Q: The target is the bacterial addiction module toxin RelE: MQTIVELPEYIQRASRLLSEPEKKGIINYLASHPQSGAIMQGTGGIRKFRWASGNKGKSGGVRVIYYYYNKLIPLFLLTVFGKNEKDNLSKSERNELAKFANLLSKNYGEPDV

The starting nanobody, numbered sequentially, is: QVQLQESGGGLVQPGGSLRLSCAASGFISSIILMRWYRQAPGEEREFVAFIVVSSDFTNYADSVKGRFTISRDNGKNTLYLQMNSLKPEDTAVYFCVAMLSRFRDSWGQGTQVTVSS

Co-folded model of the target and the binder:
């Protein structure tokens, strides 16, 4: 039901970090559970959640960064990174994401909580 | 890198119409969202409209909703702004802006729109 749009950075990183079944699993899960990720403070609704990468080992996985506002606009898959690659977005990256989120949500009612 | 060139500005009477164009060149595959902003003399830049490249999802500022239409030509990498029912308060320099991967902006040089009797 929720429309999902993959942005270029997500596509590029996901192709290196995830198999095709894993990419489909992320999309299917978020389409059903768009609010499952934790909101990143100061971003205006950018969310992060962890996706376990395969069943091969106990370590590994990715952190998916996405934007969900409500059902009236698409859920945007913004980027993805490995657990050992990056802990969090920089302040500059967070500020740019907040501008992006504000542009997307303008004039589309109240956010889903 | 992405280069943006606006055109189509000019002088028009209140109630008239103009169509702005923005040609994108260079590393255009990195563009995720395109926008129009405007700036009147002595004012801050004001959001006008955007379109998401991959989905054609659009949004507008309240002040232009119903009068302006943002669109693009996929084959020509051109962004348009159809401006109808123009008012004196629409007088401004209009900028085409591309948001690139990593959420950085690339700005055009702007085109002047003047609405005056």
């Amino acid at each position: 039901m929720q429309t999902i749009v993959e942005l270029p950075e997500y596509i590029q990183r996901a192709s290196r970090l995830l198999s095709e079944p894993e990419k489909k699993g992320i999309i299917n899960y978020l389409a059903s559970h768009p609010q499952s990720g934790a909101i990143m403070q100061g971003t205006g609704g950018i969310r992060k959640f962890r996706w376990a990468s395969g069943n091969k080992g106990k370590s590994g996985g990715v952190r998916v960064i996405y934007y969900y506002y409500n059902k009236l606009i698409p859920l945007f898959l913004l980027t993805v990174f490995g657990k050992n690659e990056k802990d969090n977005l920089s302040k500059s990256e967070r500020n740019e994401l907040a501008k992006f989120a504000n542009l997307l949500s303008k004039n589309y009612g109240e956010p889903d909580v | 890198q992405v280069q943006l060139q606006e055109s189509g500005g000019g002088l028009v009477q209140p109630g008239g119409s103009l169509r702005l164009s923005c040609a994108a060149s260079g590393f255009i595959s990195s563009i995720i969202l395109m926008r129009w902003y405007r700036q009147a003399p002595g004012e801050e830049r004001e959001f006008v409209a955007f379109i998401v490249v991959s989905s054609d999802f659009t949004n507008y500022a309240d002040s232009v909703k119903g009068r302006f239409t943002i669109s693009r030509d996929n084959g020509k990498n051109t962004l348009y702004l159809q401006m109808n029912s123009l008012k004196p308060e629409d007088t401004a320099v209009y900028f085409c802006v591309a948001m690139l991967s990593r959420f950085r902006d690339s700005w055009g040089q702007g085109t002047q729109v003047t609405v005056s009797s």

A: Every structure and binding effect described here is predicted by computation rather than measured.

Q: Binder F50 in CDR2 rests against target L103 and L104, while D105 in CDR3 has no steady partner. What does F50->M/D105->N do?

A: The modelled interaction gets stronger, making this mutant the template. M50 keeps both leucines, and N105 hydrogen-bonds to target E96. Removing a negative charge near that glutamate probably helps. Elsewhere, binder R102 gains a salt bridge to target E93, while a few contacts fade.

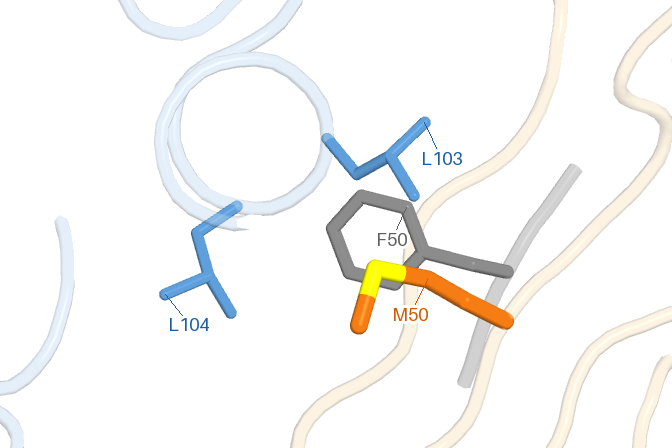
F50->M beside target L103 and L104, with the old side chain gray, the new one orange and target residues blue. These views use one predicted model apiece and draw its polar contacts as dashes; some don't hold up in repeat predictions, and the text doesn't count them.

Q: What about S55->A/L100->V? S55 in CDR2 touches target V5, and L100 in CDR3 makes no lasting contact.

A: It performs about the same in silico, so the template stays. A55 still meets V5 and V100 remains unengaged, suggesting that the serine hydroxyl and the longer leucine add little.

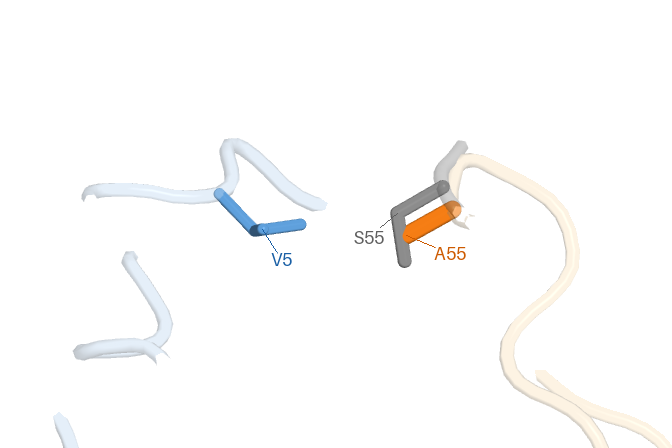
S55->A beside target V5.

Q: In CDR1, I28 has no regular partner and L33 leans on target F100. S101 in CDR3 grazes target E9. How does I28->T/L33->D/S101->I fare?

A: It underperforms badly in silico. No reliable pose emerges, so there are no contacts to show which mutation is responsible.

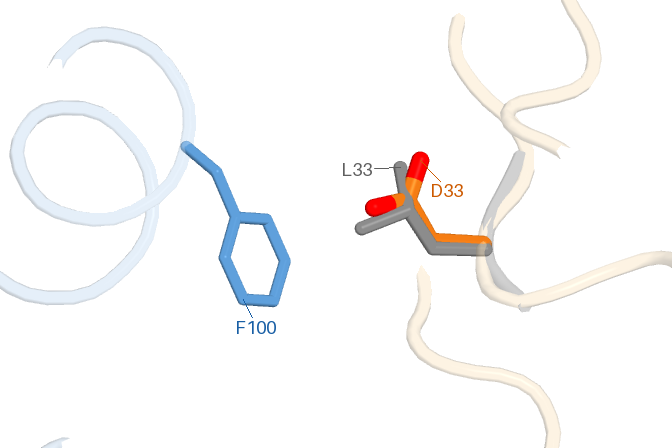
L33->D near target F100, overlaid on the template's pose.

Q: And I31->L/S55->A/S101->I? I31 in CDR1 brushes target P8, S55 meets V5, and S101 just reaches E9.

A: This one outperforms in silico and becomes the template. L31 and A55 behave like their predecessors, but I101 now sits against target P8 and E9. Its larger hydrophobic surface is the likeliest source of the gain.

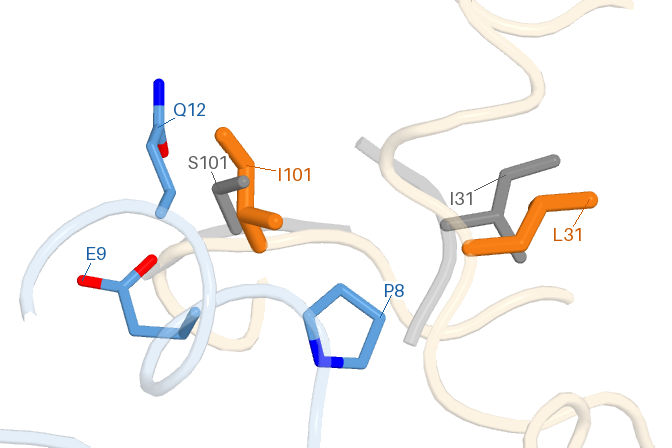
S101->I and I31->L near target P8, E9 and Q12.

Q: Binder I32 covers target L7 and P8, I101 covers P8 and E9, and F103 lies against L78, E93 and L97. What follows from I32->V/I101->L/F103->D?

A: The modelled interaction gets weaker. V32 moves to target F100, L101 takes over L78 and L97, and D103 hardly reaches E96. Binder N105 loses its hydrogen bond. Aspartate is probably a poor substitute for a ring among leucines and glutamates.

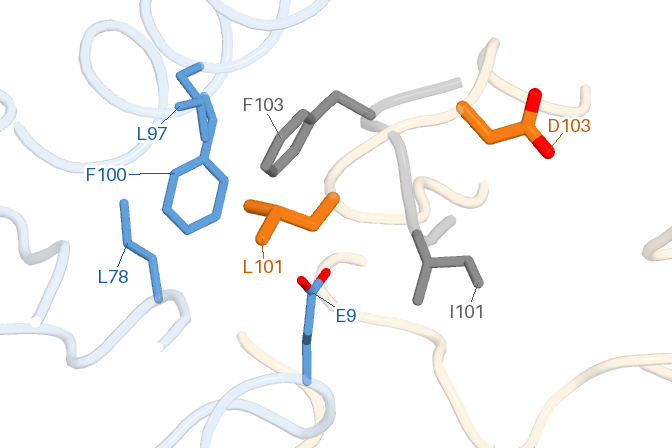
I101->L and F103->D with target E9, L78, L97 and F100, the old binder overlaid on the new pose.

Q: Next is L31->I/L33->D/R102->Q. L31 skims target P8, L33 contacts F100, and R102 bonds through its backbone to E9.

A: The modelled interaction gets much stronger, and this is the new template. All three positions keep their contacts, while binder M50 and V52 gain target F100 and R35 regains L103. Closer seating on that helix may explain the gain, though no single mutation can be credited. L33->D and S101->I are both tolerated here, casting suspicion on I28->T or the particular combination in the earlier loss.

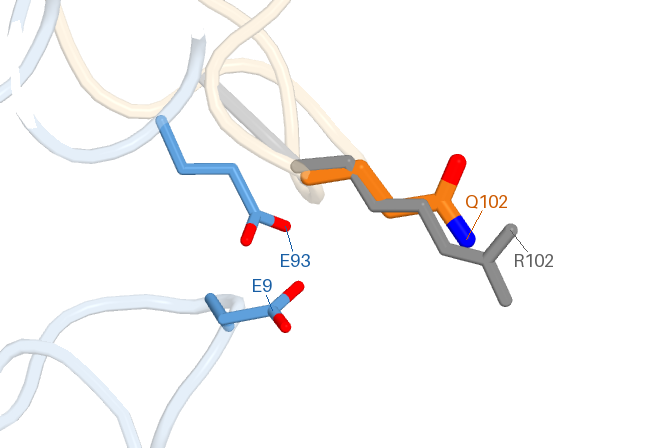
R102->Q near target E9 and E93.

Q: What happens with I32->R/F57->Y/N105->E? I32 touches target L7 and P8, F57 in CDR2 spans I73, P74, L104 and Y108, and N105 bonds to E96.

A: It underperforms heavily in silico, and the pose shifts. Y57 lands on target N28, while R32 and E105 make only glancing contacts elsewhere. A charge at a hydrophobic contact and an acid facing E96 could both disfavor the original placement.

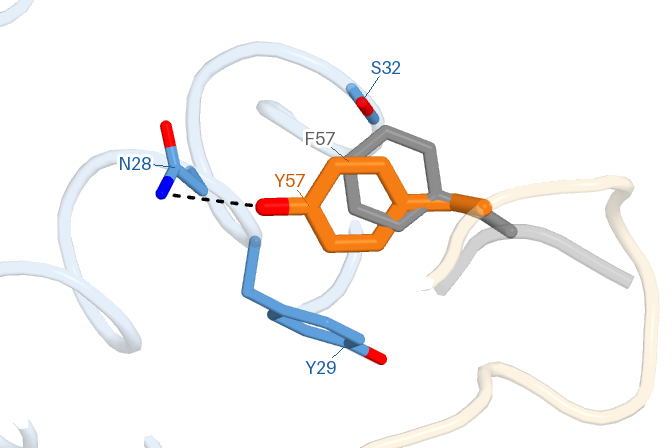
F57->Y with target N28, Y29 and S32, the old binder overlaid on the new pose.

Q: I31 lightly touches target P8, and S54 in CDR2 skirts V5, E6 and L7. How about I31->V/S54->L?

A: The modelled interaction is far weaker, with no dependable pose. Leucine may crowd the target's strand, but such faint contacts hardly explain so large a loss.

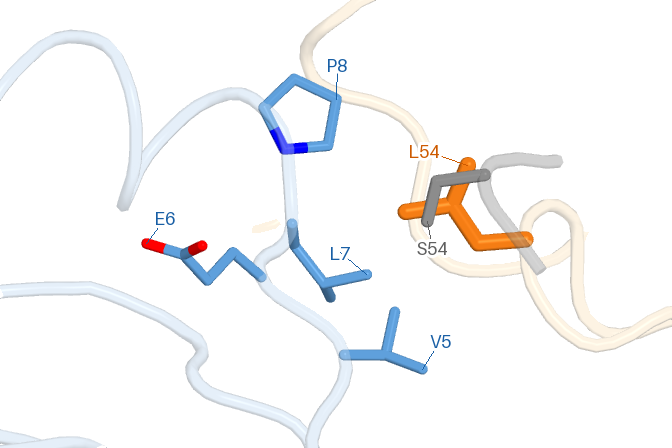
S54->L near target V5, E6, L7 and P8.

Q: Consider S54->T/F57->N/F103->L. S54 borders target V5 to L7, F57 fills the patch around I73 and Y108, and F103 contacts E9, T79, E93 and L97.

A: In silico it underperforms by a wide margin and finds no convincing pose. Losing two aromatic rings probably removes too much buried surface.

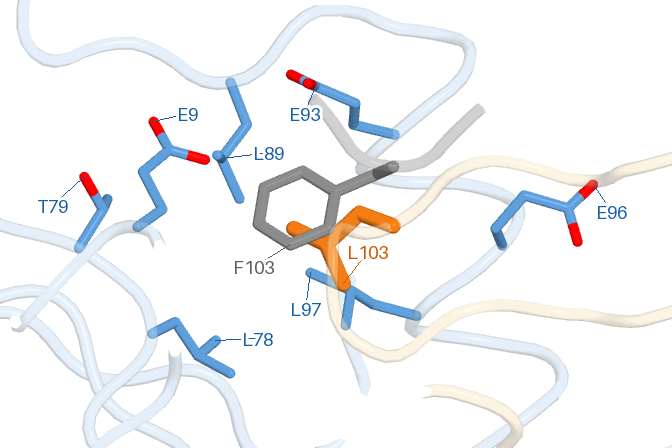
F103->L amid target E9, L78, T79, L89, E93, E96 and L97.

Q: N59 in CDR2 hydrogen-bonds to the backbone of target L103, L104 and K106, and F103 sits by L97. What does N59->A/F103->M give?

A: A much weaker modelled interaction. A59 cannot make those side-chain bonds, M103 finds no steady partner, and binder framework residue D62 loses its bond to target N107. Two anchors seem to go at once.

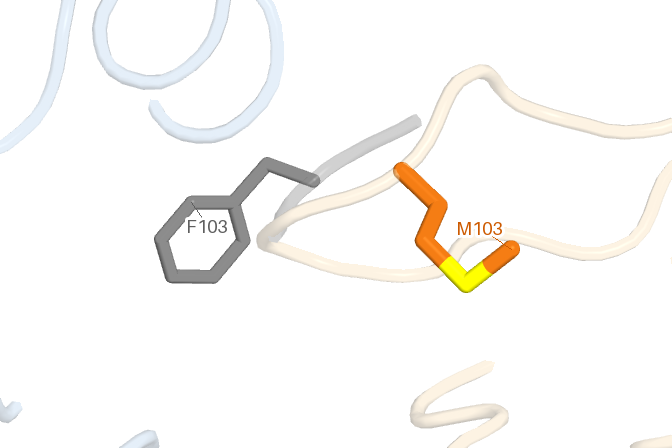
F103->M with the old binder overlaid on the new pose and no target residue close enough to draw.

Q: And F57->M/F103->V/N105->D, where the rings meet the target's I73 and L97 patches and N105 bonds to E96?

A: The mutant severely underperforms in silico, without a credible pose. Hydrophobicity alone may not replace the rings' shape, and D105 restores a charge that could repel E96.

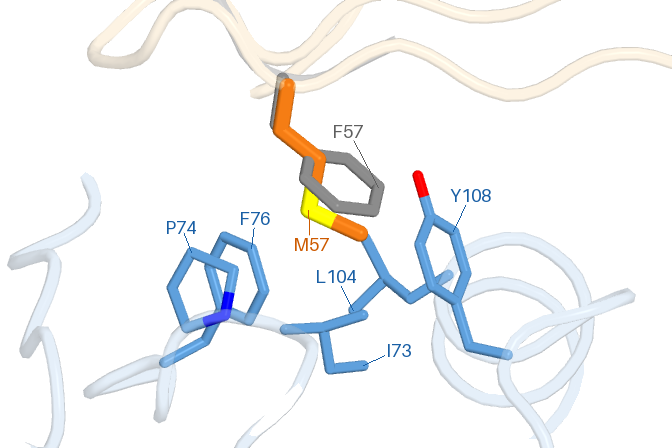
F57->M with target I73, P74, F76, L104 and Y108, overlaid on the template's pose.

Q: D33 and CDR3's M99 both touch target F100, while I101 rests on P8 and E9. What comes of D33->W/M99->V/I101->R?

A: The modelled interaction weakens sharply, and the pose is uncertain. Tryptophan may crowd F100 while valine falls short of it, though the arginine could also be responsible.

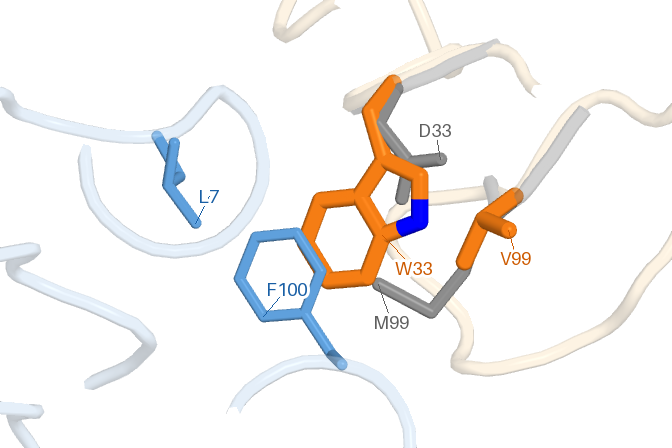
D33->W and M99->V near target L7 and F100, overlaid on the template's pose.

Q: What about D33->E/I101->R, changing those same contacts with target F100, P8 and E9?

A: This also underperforms greatly in silico, with no settled pose. Arginine might be expected to pair with E9, but both mutants carrying it lose, hinting that compact packing matters more. The longer E33 remains a suspect too.

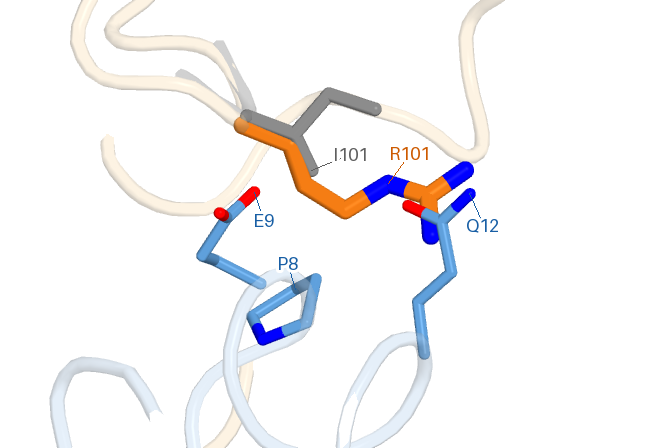
I101->R near target P8, E9 and Q12, overlaid on the template's pose.

Q: In CDR2, V52 contacts target F76 and F100, S54 brushes V5 to L7, and A55 meets V5. How does V52->A/S54->R/A55->S do?

A: The modelled interaction becomes far weaker, in a different pose. A52 lies against target Y108, with R54 and S55 only grazing P74 and L72. Shrinking the valine and adding a bulky arginine plausibly unseats the loop.

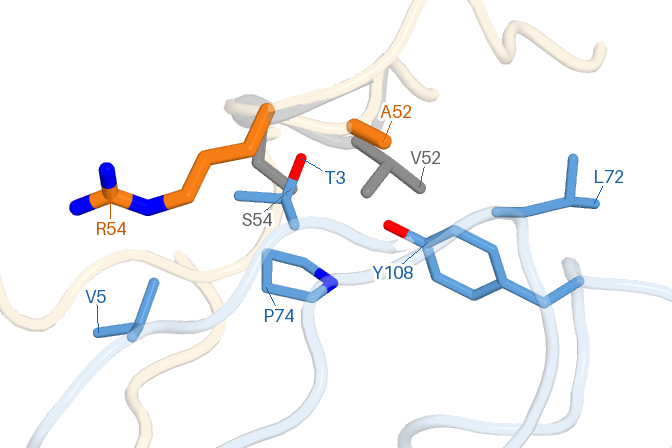
V52->A and S54->R with target T3, V5, L72, P74 and Y108, the old binder overlaid on the new pose.

Q: I31 grazes target P8, I101 covers P8 and E9, and N105 bonds to E96. What of I31->V/I101->N/N105->R?

A: It underperforms markedly in silico, and no pose is trustworthy. Asparagine gives up hydrophobic surface at P8, which any attraction between R105 and E96 apparently cannot offset. I31->V also appeared in an earlier loss, so it may contribute.

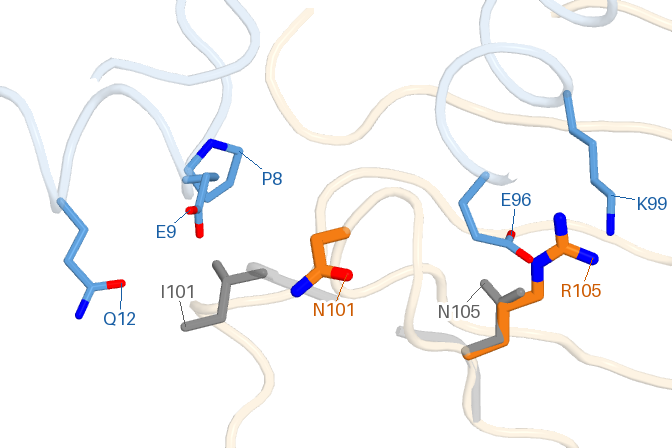
I101->N and N105->R near target P8, E9, Q12, E96 and K99, overlaid on the template's pose.

Q: Take R35->N/I101->Y/F103->K. R35 in CDR1 lies on target L103, I101 on P8 and E9, and F103 against L97 and its neighbors.

A: The modelled interaction is much weaker and lacks a clear pose. Three packing residues change size or charge together, so the cause cannot be singled out.

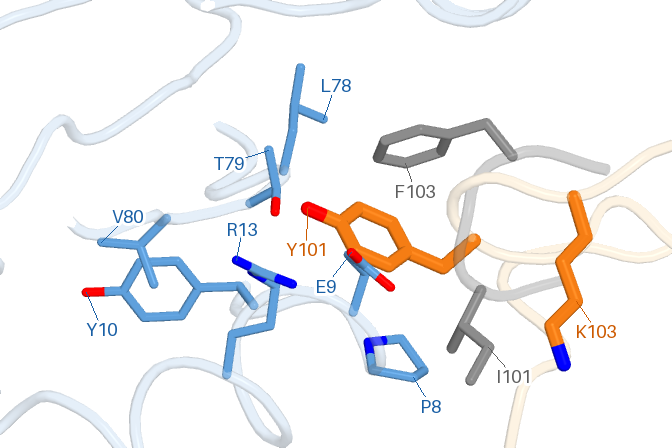
I101->Y and F103->K near target P8, E9, Y10, R13, L78, T79 and V80, overlaid on the template's pose.

Q: N59 bonds to the target backbone at L103, L104 and K106, and N105 to E96. What does N59->Y/N105->Y do?

A: It underperforms substantially in silico. Y105 still bonds to E96, but Y59 trades its backbone bonds for packing on target L103, L104 and Y108. Binder D33 and M50 lose F100, and F57 loses L104, suggesting that the added bulk pries the surfaces apart.

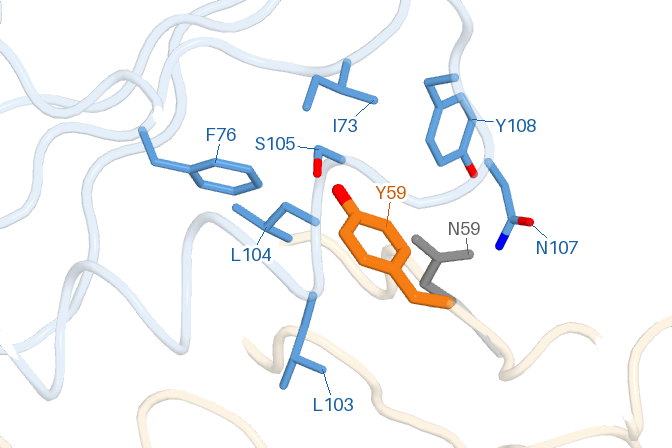
N59->Y with target I73, F76, L103, L104, S105, N107 and Y108.

Q: How about D33->I/F57->R/F103->Y? D33 touches target F100, F57 the patch around I73, and F103 the one around L97.

A: The modelled interaction gets far weaker, with no reliable pose. Arginine puts a charge into a hydrophobic patch, a likely cost that leaves the other two mutations hard to judge.

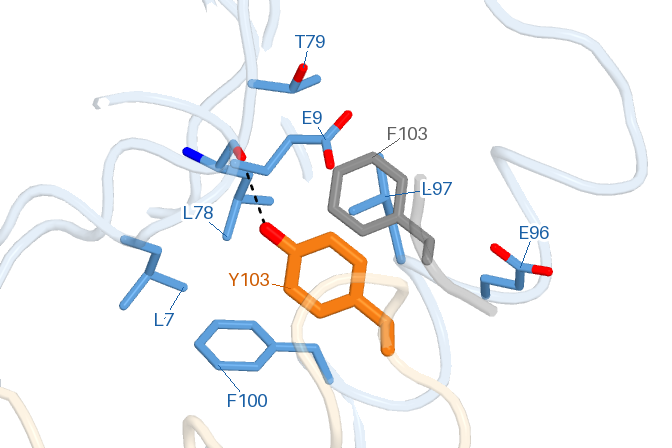
F103->Y amid target L7, E9, L78, T79, E96, L97 and F100, overlaid on the template's pose.

Q: Which design is best overall?

A: The template made by L31->I/L33->D/R102->Q, which far outperforms the start in silico and has a confidently predicted interface. It carries L33->D/F50->M/S55->A/S101->I/R102->Q/D105->N: QVQLQESGGGLVQPGGSLRLSCAASGFISSIIDMRWYRQAPGEEREFVAMIVVSADFTNYADSVKGRFTISRDNGKNTLYLQMNSLKPEDTAVYFCVAMLIQFRNSWGQGTQVTVSS

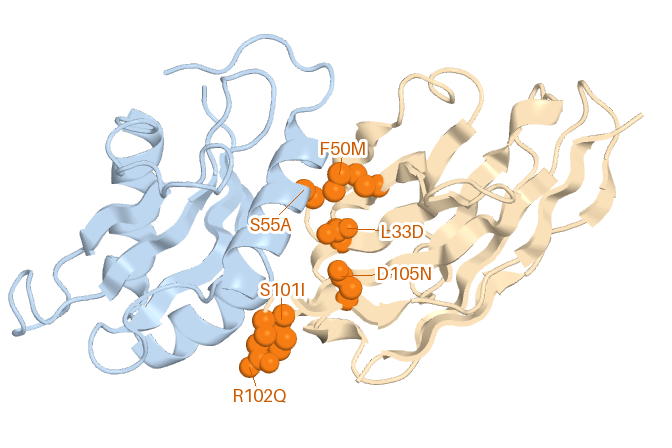
The final complex, with the target pale blue, the binder pale orange and side chains that differ from the start as orange spheres.

Q: What does this target want from a binder?

A: The predictions favor hydrophobic cover for target F100, L103 and L104, supplied by binder M50, V52 and M99, with D33 and R35 alongside. They favor phenylalanines at binder 57 and 103 for the target's I73 and L97 patches, and isoleucines at 32 and 101 around target P8. Asparagines suit the polar anchors, with binder N59 bonding to the target backbone and N105 to E96.

They disfavor replacing either phenylalanine or N59, enlarging binder S54, putting polar or bulky residues at 101, and placing an acid at 105. These mutations all come in combinations, so each individual preference remains an inference.